Swapping residues in a minibinder against a carboxymuconolactone decarboxylase family protein

The target was a bacterial protein of the carboxymuconolactone decarboxylase family.

Target sequence: MLRLKYWAVAPEAVKLMMTLNAYVEQSSIEASLRHLVKLRVSQINGCAYCVDLHSHEALRDGENSQRLHCLTVWHETELFTPRERAALAYAESITRISDTHVPDEDYDQVARYFNDLELVDLTLTISTMNAWNRMAISFRKPVAERRSTQATQTQT

Starting binder sequence: DDADDEVERMLKLVEANIKNGGDEERVLRLFKDFFEFMRDNKGDLFNGYDPYQKAYVYFHDFLKENPDLGDSDPKVKEIIKIIKKIF

This is the structural model for those sequences.
């Protein structure tokens, strides 16, 4: 159950987050990759609201459902390109930063597939998603159960 | 899906009118229409929290930038009433 409507309590703070997010959405990183990265970060952090939202957004934008089902185990599949695999490894390393400190191996691998601007934008994509996850988890933002057969019968 | 598409369309319309300096009455009408649609269709939305949160933040920012529209304004009061019924 939602603990606090943080967007209503501190709308100016949420607006700043939304502004930074808007830059990310127009950045050098292609939309399909941003969807994968945001979803993977959300899975690692355990943000159910964010997983539900970003998996749906990916599907609406044409992402393959098999790739989404296998995203938690991307390492064990050949469903993702070398560029995507590098970004996913980097996203995992950054999300677990207190454990990893993003070692040279992780950075050198991602730097093979992304130029300098892309590296900054990818890092921001990952960082902003972590920030949104923390807000949603901390304040218990809920996932609404959807019912495909719930018809609203209007008795007029 | 159709409800989600309509919510997204309405939200983009609000954004555009704020950015392009749309007049106060038009922007308030767009907010009212958006929040009424959400109130009436929340059961058909995939994710009502995301567009609601965005619209709430936009509404608050709009009122801050237009101080003559304080909480006592009749149209603002009406919109706040609708907002409270959604979530």
């Amino acid at each position: 159950m939602l603990r606090l409507k943080y967007w209503a309590v501190a709308p100016e703070a949420v607006k700043l987050m939304m502004t930074l997010n808007a830059y990310v959405e127009q950045s050098s990183i292609e939309a399909s990759l941003r969807h994968l990265v945001k979803l993977r970060v959300s899975q690692i952090n355990g943000c159910a609201y964010c997983v539900d939202l970003h998996s749906h957004e990916a599907l609406r934008d044409g992402e393959n459902s098999q790739r989404l089902h296998c995203l938690t185990v991307w390492h064990e599949t050949e469903l993702f390109t070398p560029r995507e695999r590098a970004a996913l490894a980097y996203a995992e390393s950054i999300t677990r930063i207190s454990d990893t400190h993003v070692p040279d191996e992780d950075y050198d691998q991602v730097a093979r597939y992304f130029n300098d601007l892309e590296l900054v934008d990818l890092t921001l994509t990952i960082s902003t998603m972590n920030a949104w996850n923390r807000m949603a988890i901390s304040f218990r933002k809920p996932v609404a159960e959807r019912r495909s057969t719930q018809a609203t019968q209007t008795q007029t | 899906d159709d409800a989600d598409d309509e919510v997204e369309r309405m939200l983009k319309l609000v954004e555009a009118n704020i950015k392009n300096g749309g007049d106060e009455e038009r922007v308030l009408r767009l907010f009212k229409d958006f929040f009424e649609f959400m109130r009436d269709n929340k059961g058909d939305l995939f994710n009502g929290y995301d567009p609601y949160q965005k619209a709430y933040v936009y509404f608050h920012d709009f009122l801050k930038e237009n101080p003559d529209l304080g909480d006592s304004d009749p149209k603002v009061k009406e919109i706040i009433k609708i907002i409270k019924k959604i979530f």

All structures and binding outcomes described here were predicted by computer, not measured.

The first step combined N47→T, in a binder loop, with Y49→R, in the binder's third helix, and predicted affinity fell. Binder N47 had hydrogen-bonded to target Y49, while the binder's own Y49 had rested against target W7, Y49, K141 and P142. The variant could not be placed reliably, so its contacts were unknown, and neither swap could be blamed alone. The starting design remained the parent, the best design so far.

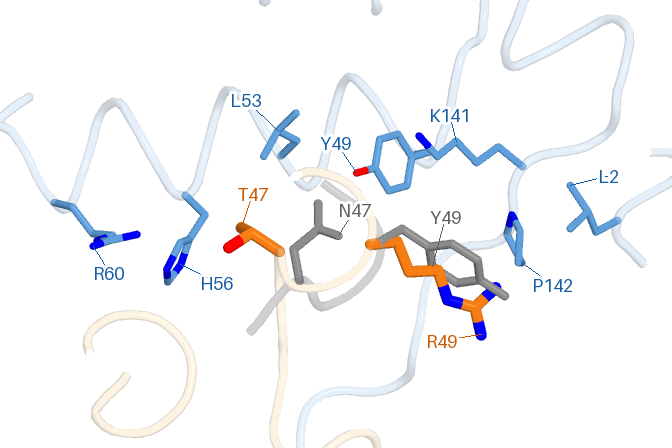
Binder swaps Y49→R and N47→T, with old side chains in gray, new ones in orange, and target residues including Y49, K141 and P142 in blue. Here and below, any dashes link polar atoms that lie close in one sampled model; the description keeps to bonds found in a majority of the models.

Next came N47→W alone, and predicted binding was weaker. The model gave no dependable arrangement for this complex. The small asparagine amide had both touched and hydrogen-bonded to target Y49, and a bulky indole may have been unable to sit the same way.

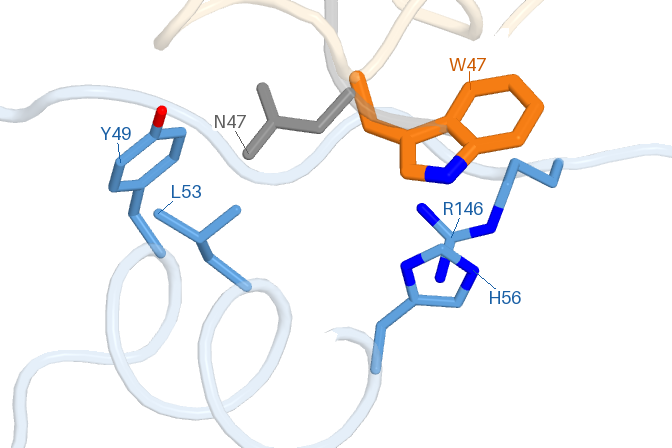
N47→W, overlaid on the parent's pose, near target Y49, L53, H56 and R146.

Pairing D50→N with H60→M, both in the third helix, brought a predicted loss. Binder D50 had made a backbone hydrogen bond with target Y49, and binder H60 had leaned on target P11. A backbone bond need not depend on the side chain, and the variant's placement was uncertain, so the contacts left this result unexplained.

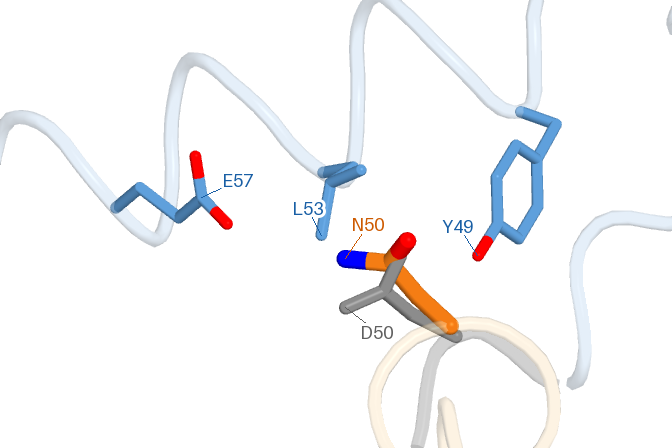
D50→N beside target Y49, L53 and E57.

With Y58→N in the third helix and F87→D at the binder's C-terminus, predicted affinity rose. Position 58 traded contact with target M18 for a hydrogen bond to target K15. Position 87 went from a backbone hydrogen bond with target K5 to a salt bridge with it. Both swaps thus offered a polar side chain to a lysine, although their contributions could not be separated. Elsewhere, binder D50 reached target L53 and binder V57 reached target P11, while binder N47 let go of target Y49. This design became the parent.

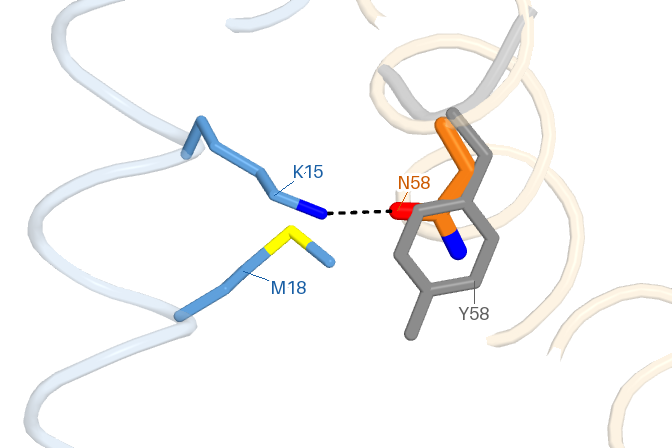
Y58→N with target K15 and M18.

The following step made F46→M in the loop and V57→G in the third helix, and predicted affinity decreased sharply. Binder F46 had lain against target H56 and R146, and binder V57 had nestled among target W7, P11, V14, K15 and M18. No trustworthy pose emerged. Glycine would probably leave that largely hydrophobic patch uncovered and loosen the helix, but losing the aromatic ring could also have mattered.

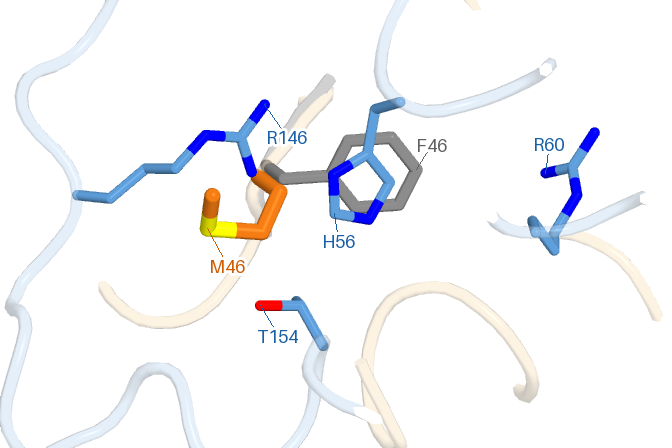
F46→M, overlaid on the parent's pose, near target H56, R60 and R146.

H60→L, in the third helix, weakened predicted binding. Leucine touched target P11 just as histidine had, though binder K64 no longer packed against target E12. An unfavorable approach between binder D50 and target E57 also disappeared, so the contacts gave no clear reason for the decline.

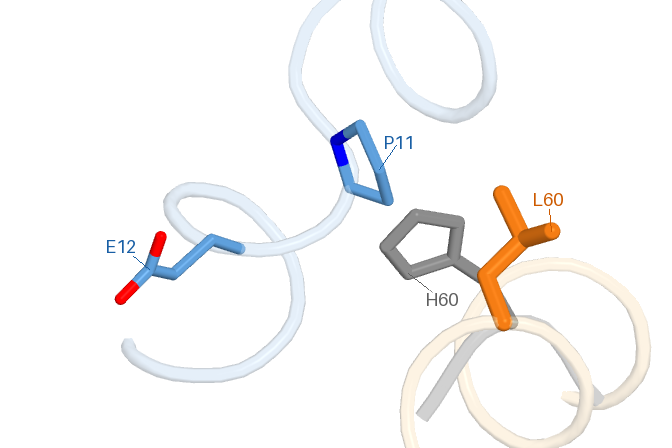
H60→L next to target P11 and E12.

The binder swap Y49→Q produced a predicted gain and was carried forward. The tyrosine had spread across target W7, Y49, K141 and P142. Glutamine stayed against target Y49 and hydrogen-bonded to the backbone of target P142, and binder N47 recovered its hydrogen bond and packing with target Y49. A slimmer polar side chain may have suited this spot by satisfying a backbone group and letting the neighboring loop settle.

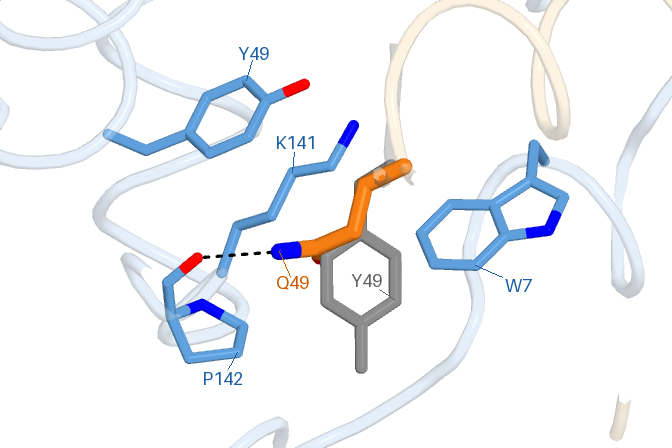
Binder Y49→Q among target W7, Y49, K141 and P142.

When F46→W in the loop was combined with K54→R in the third helix, predicted affinity was essentially unchanged. Tryptophan kept the phenylalanine's contacts, reached target D52 and L53, and hydrogen-bonded to target H56. Arginine lay on target M18 as lysine had. The salt bridge from binder E8 to target R60 was lost, perhaps offsetting the additions. Neither swap was kept.

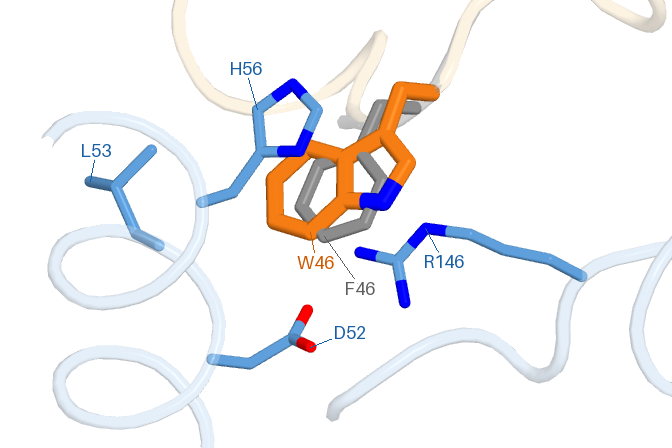
F46→W with target D52, L53, H56 and R146.

Q49→M and K64→Y, at opposite ends of the third helix, together gave a large predicted loss. The parent had used Q49 to hydrogen-bond to the backbone of target P142, and K64 to form a salt bridge with target E12. Methionine lacks the amide and tyrosine lacks the charge, so either could have hurt, but the modelled complex was too uncertain to show new contacts.

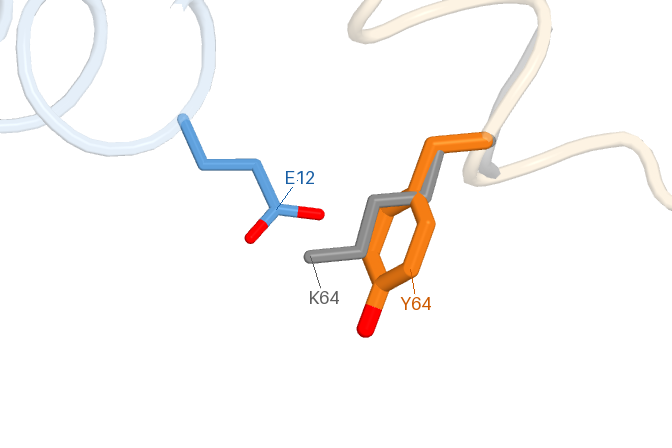
K64→Y, overlaid on the parent's pose, beside target E12.

After Q53→E in the third helix, predicted affinity increased. Glutamate is nearly the same shape as glutamine and kept the contact with target W7, while the hydrogen bond to target K141 became a salt bridge. That charge pairing seemed to outweigh the loss of binder Q49's hydrogen bond to target P142. The variant took over as parent.

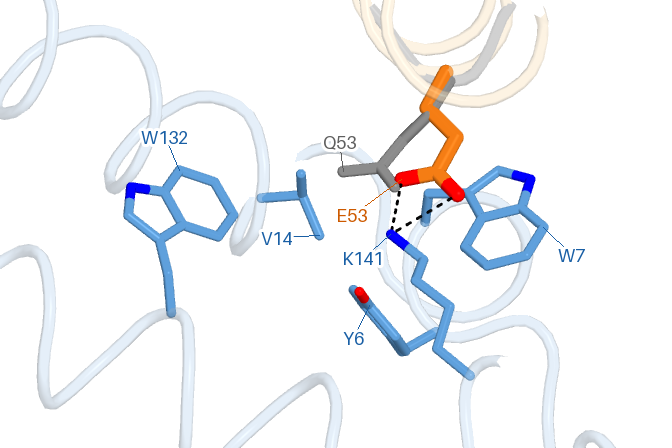
Q53→E among target residues including W7, V14 and K141.

The next step joined Q49→L to E53→H, and predicted binding was much weaker. Glutamine had rested on target Y49, whereas leucine found no lasting contact. Histidine still touched target W7 but offered target K141 a hydrogen bond in place of the salt bridge. The binder also shifted, and its N47 came away from target Y49. The lost charge pair was a plausible cause, though the leucine could have shared the blame.

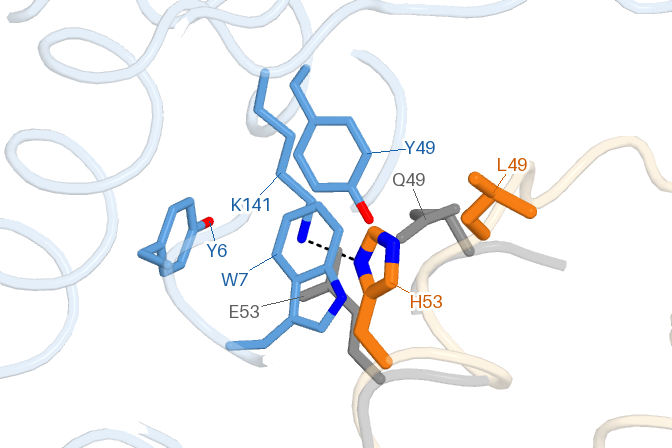
E53→H and Q49→L with target Y6, W7, Y49 and K141.

Y56→A, in the middle of the third helix, made predicted affinity fall steeply. The tyrosine had covered target W7 and A8, and alanine only grazed W7. A methyl group was apparently too short to replace the ring's broad contact with this nonpolar surface.

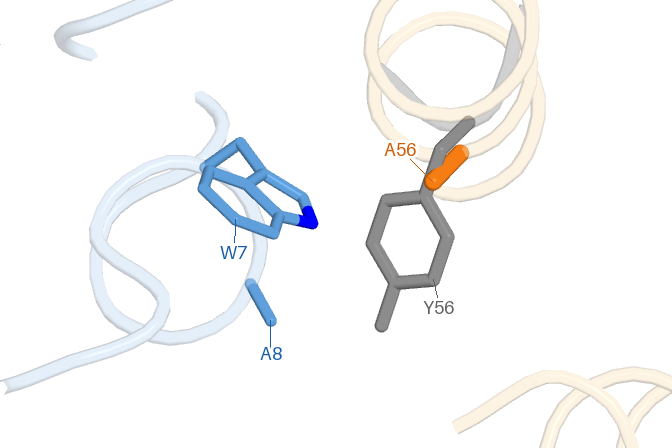
Y56→A facing target W7 and A8.

One position along, V57→Y caused a large predicted loss. Valine had fitted among target W7, P11, V14, K15 and M18, and the tyrosine variant could not be positioned with any certainty. A long ring with a polar tip was probably more than this site could accommodate.

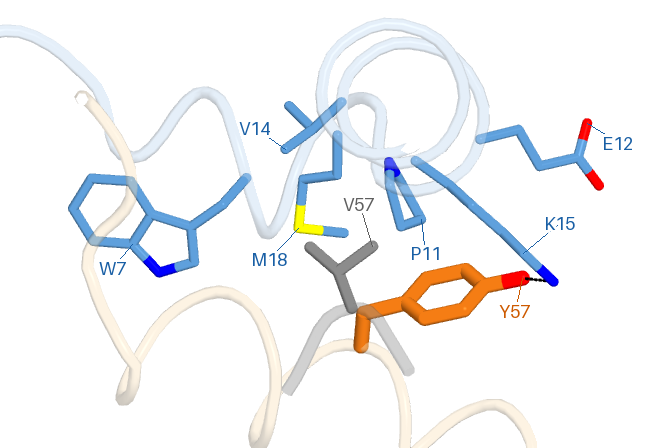
V57→Y surrounded by target W7, P11, E12, V14, K15 and M18.

With V57→L, predicted affinity also decreased greatly. Leucine held on to target P11, V14 and M18 but lost W7 and K15. Binder D5 and E8 lost their salt bridges to target R60, and binder D50 left target L53. New contacts, from binder Q49 to target W7 and a salt bridge from binder D61 to target K15, did not compensate. Hydrophobicity alone seemed insufficient here, which suggested that valine's compact, branched shape mattered.

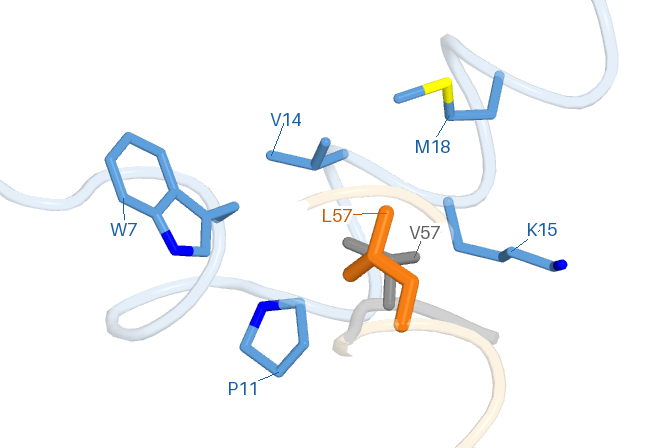
V57→L amid target W7, P11, V14, K15 and M18.

The charge reversal D61→K, in the third helix, left predicted binding far weaker. Both side chains touched target K15, so the contacts looked alike. The likely difference was electrostatic, since the swap put a positive charge beside a lysine.

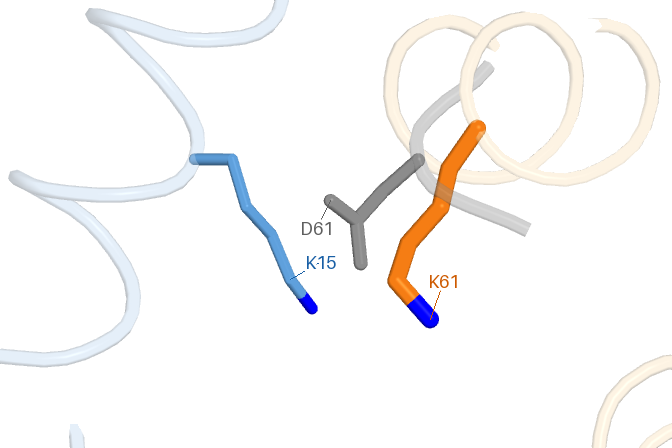
D61→K alongside target K15.

In the binder's first helix, D4→I lowered predicted affinity. Aspartate had only brushed target R60, and isoleucine made similarly faint contact with target R146. However, the binder moved: its D5 lost the salt bridge to target R60, and its F46 lost both the contact with target H56 and the backbone hydrogen bond to target R146. The harm from this peripheral swap appeared to be indirect.

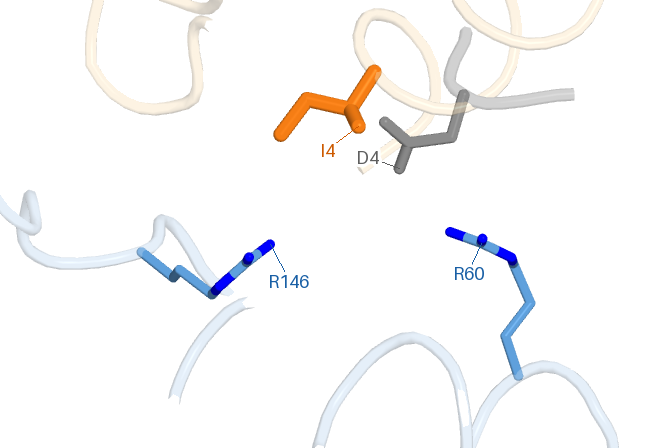
D4→I with target R60 and R146.

Combining F46→Y in the loop with D61→I in the third helix made predicted binding stronger, and both were kept. Tyrosine preserved the contacts with target D52, H56 and R146 and added a hydrogen bond to D52, a natural partner for its hydroxyl. Where aspartate had touched only target K15, isoleucine lay across target P11, E12 and K15, presumably using the proline ring and the carbon stems of the charged residues. Either swap, or both, could have supplied the gain.

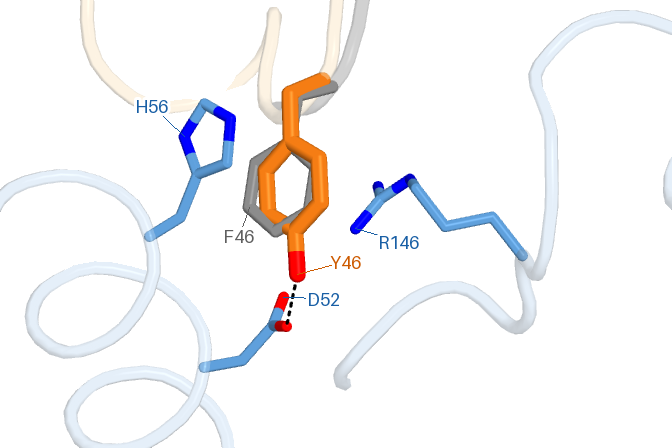
F46→Y against target D52, H56 and R146.

That step gave the best design overall. It carried F46→Y, Y49→Q, Q53→E, Y58→N, D61→I and F87→D, had a confidently modelled interface, and was predicted to bind far more strongly than the starting design.

Final binder sequence: DDADDEVERMLKLVEANIKNGGDEERVLRLFKDFFEFMRDNKGDLYNGQDPYEKAYVNFHIFLKENPDLGDSDPKVKEIIKIIKKID

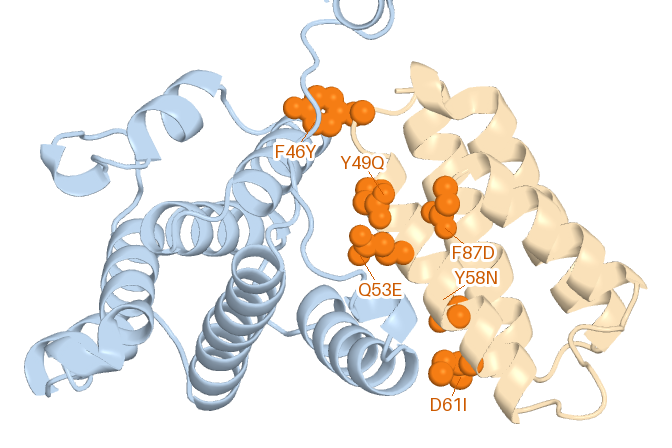
The whole final complex, with the target in pale blue, the binder in pale orange, and side chains that differ from the start as orange spheres.

Against this target, the predictions favored a closely fitted helix over the patch formed by target W7, A8, P11, V14 and M18, with an aromatic ring at binder position 56 and a compact valine at 57. Around that core they favored complementary polar groups, most clearly binder E53 opposite target K141 and binder Q49 beside target Y49. The best design also retained binder N47 against target Y49, binder K64 against target E12, and binder D5 and E8 against target R60. Binder Y46, N58, I61 and D87 were supported only as members of paired swaps, and D87 was not part of the final modelled interface.

The single swaps most worth avoiding, by predicted affinity, were trimming binder position 56 to alanine, enlarging 57 even to leucine, and putting lysine at 61 beside target K15. Tryptophan at binder position 47, leucine at 60 and isoleucine at 4 brought less severe predicted losses, so making the interface more hydrophobic was no general recipe.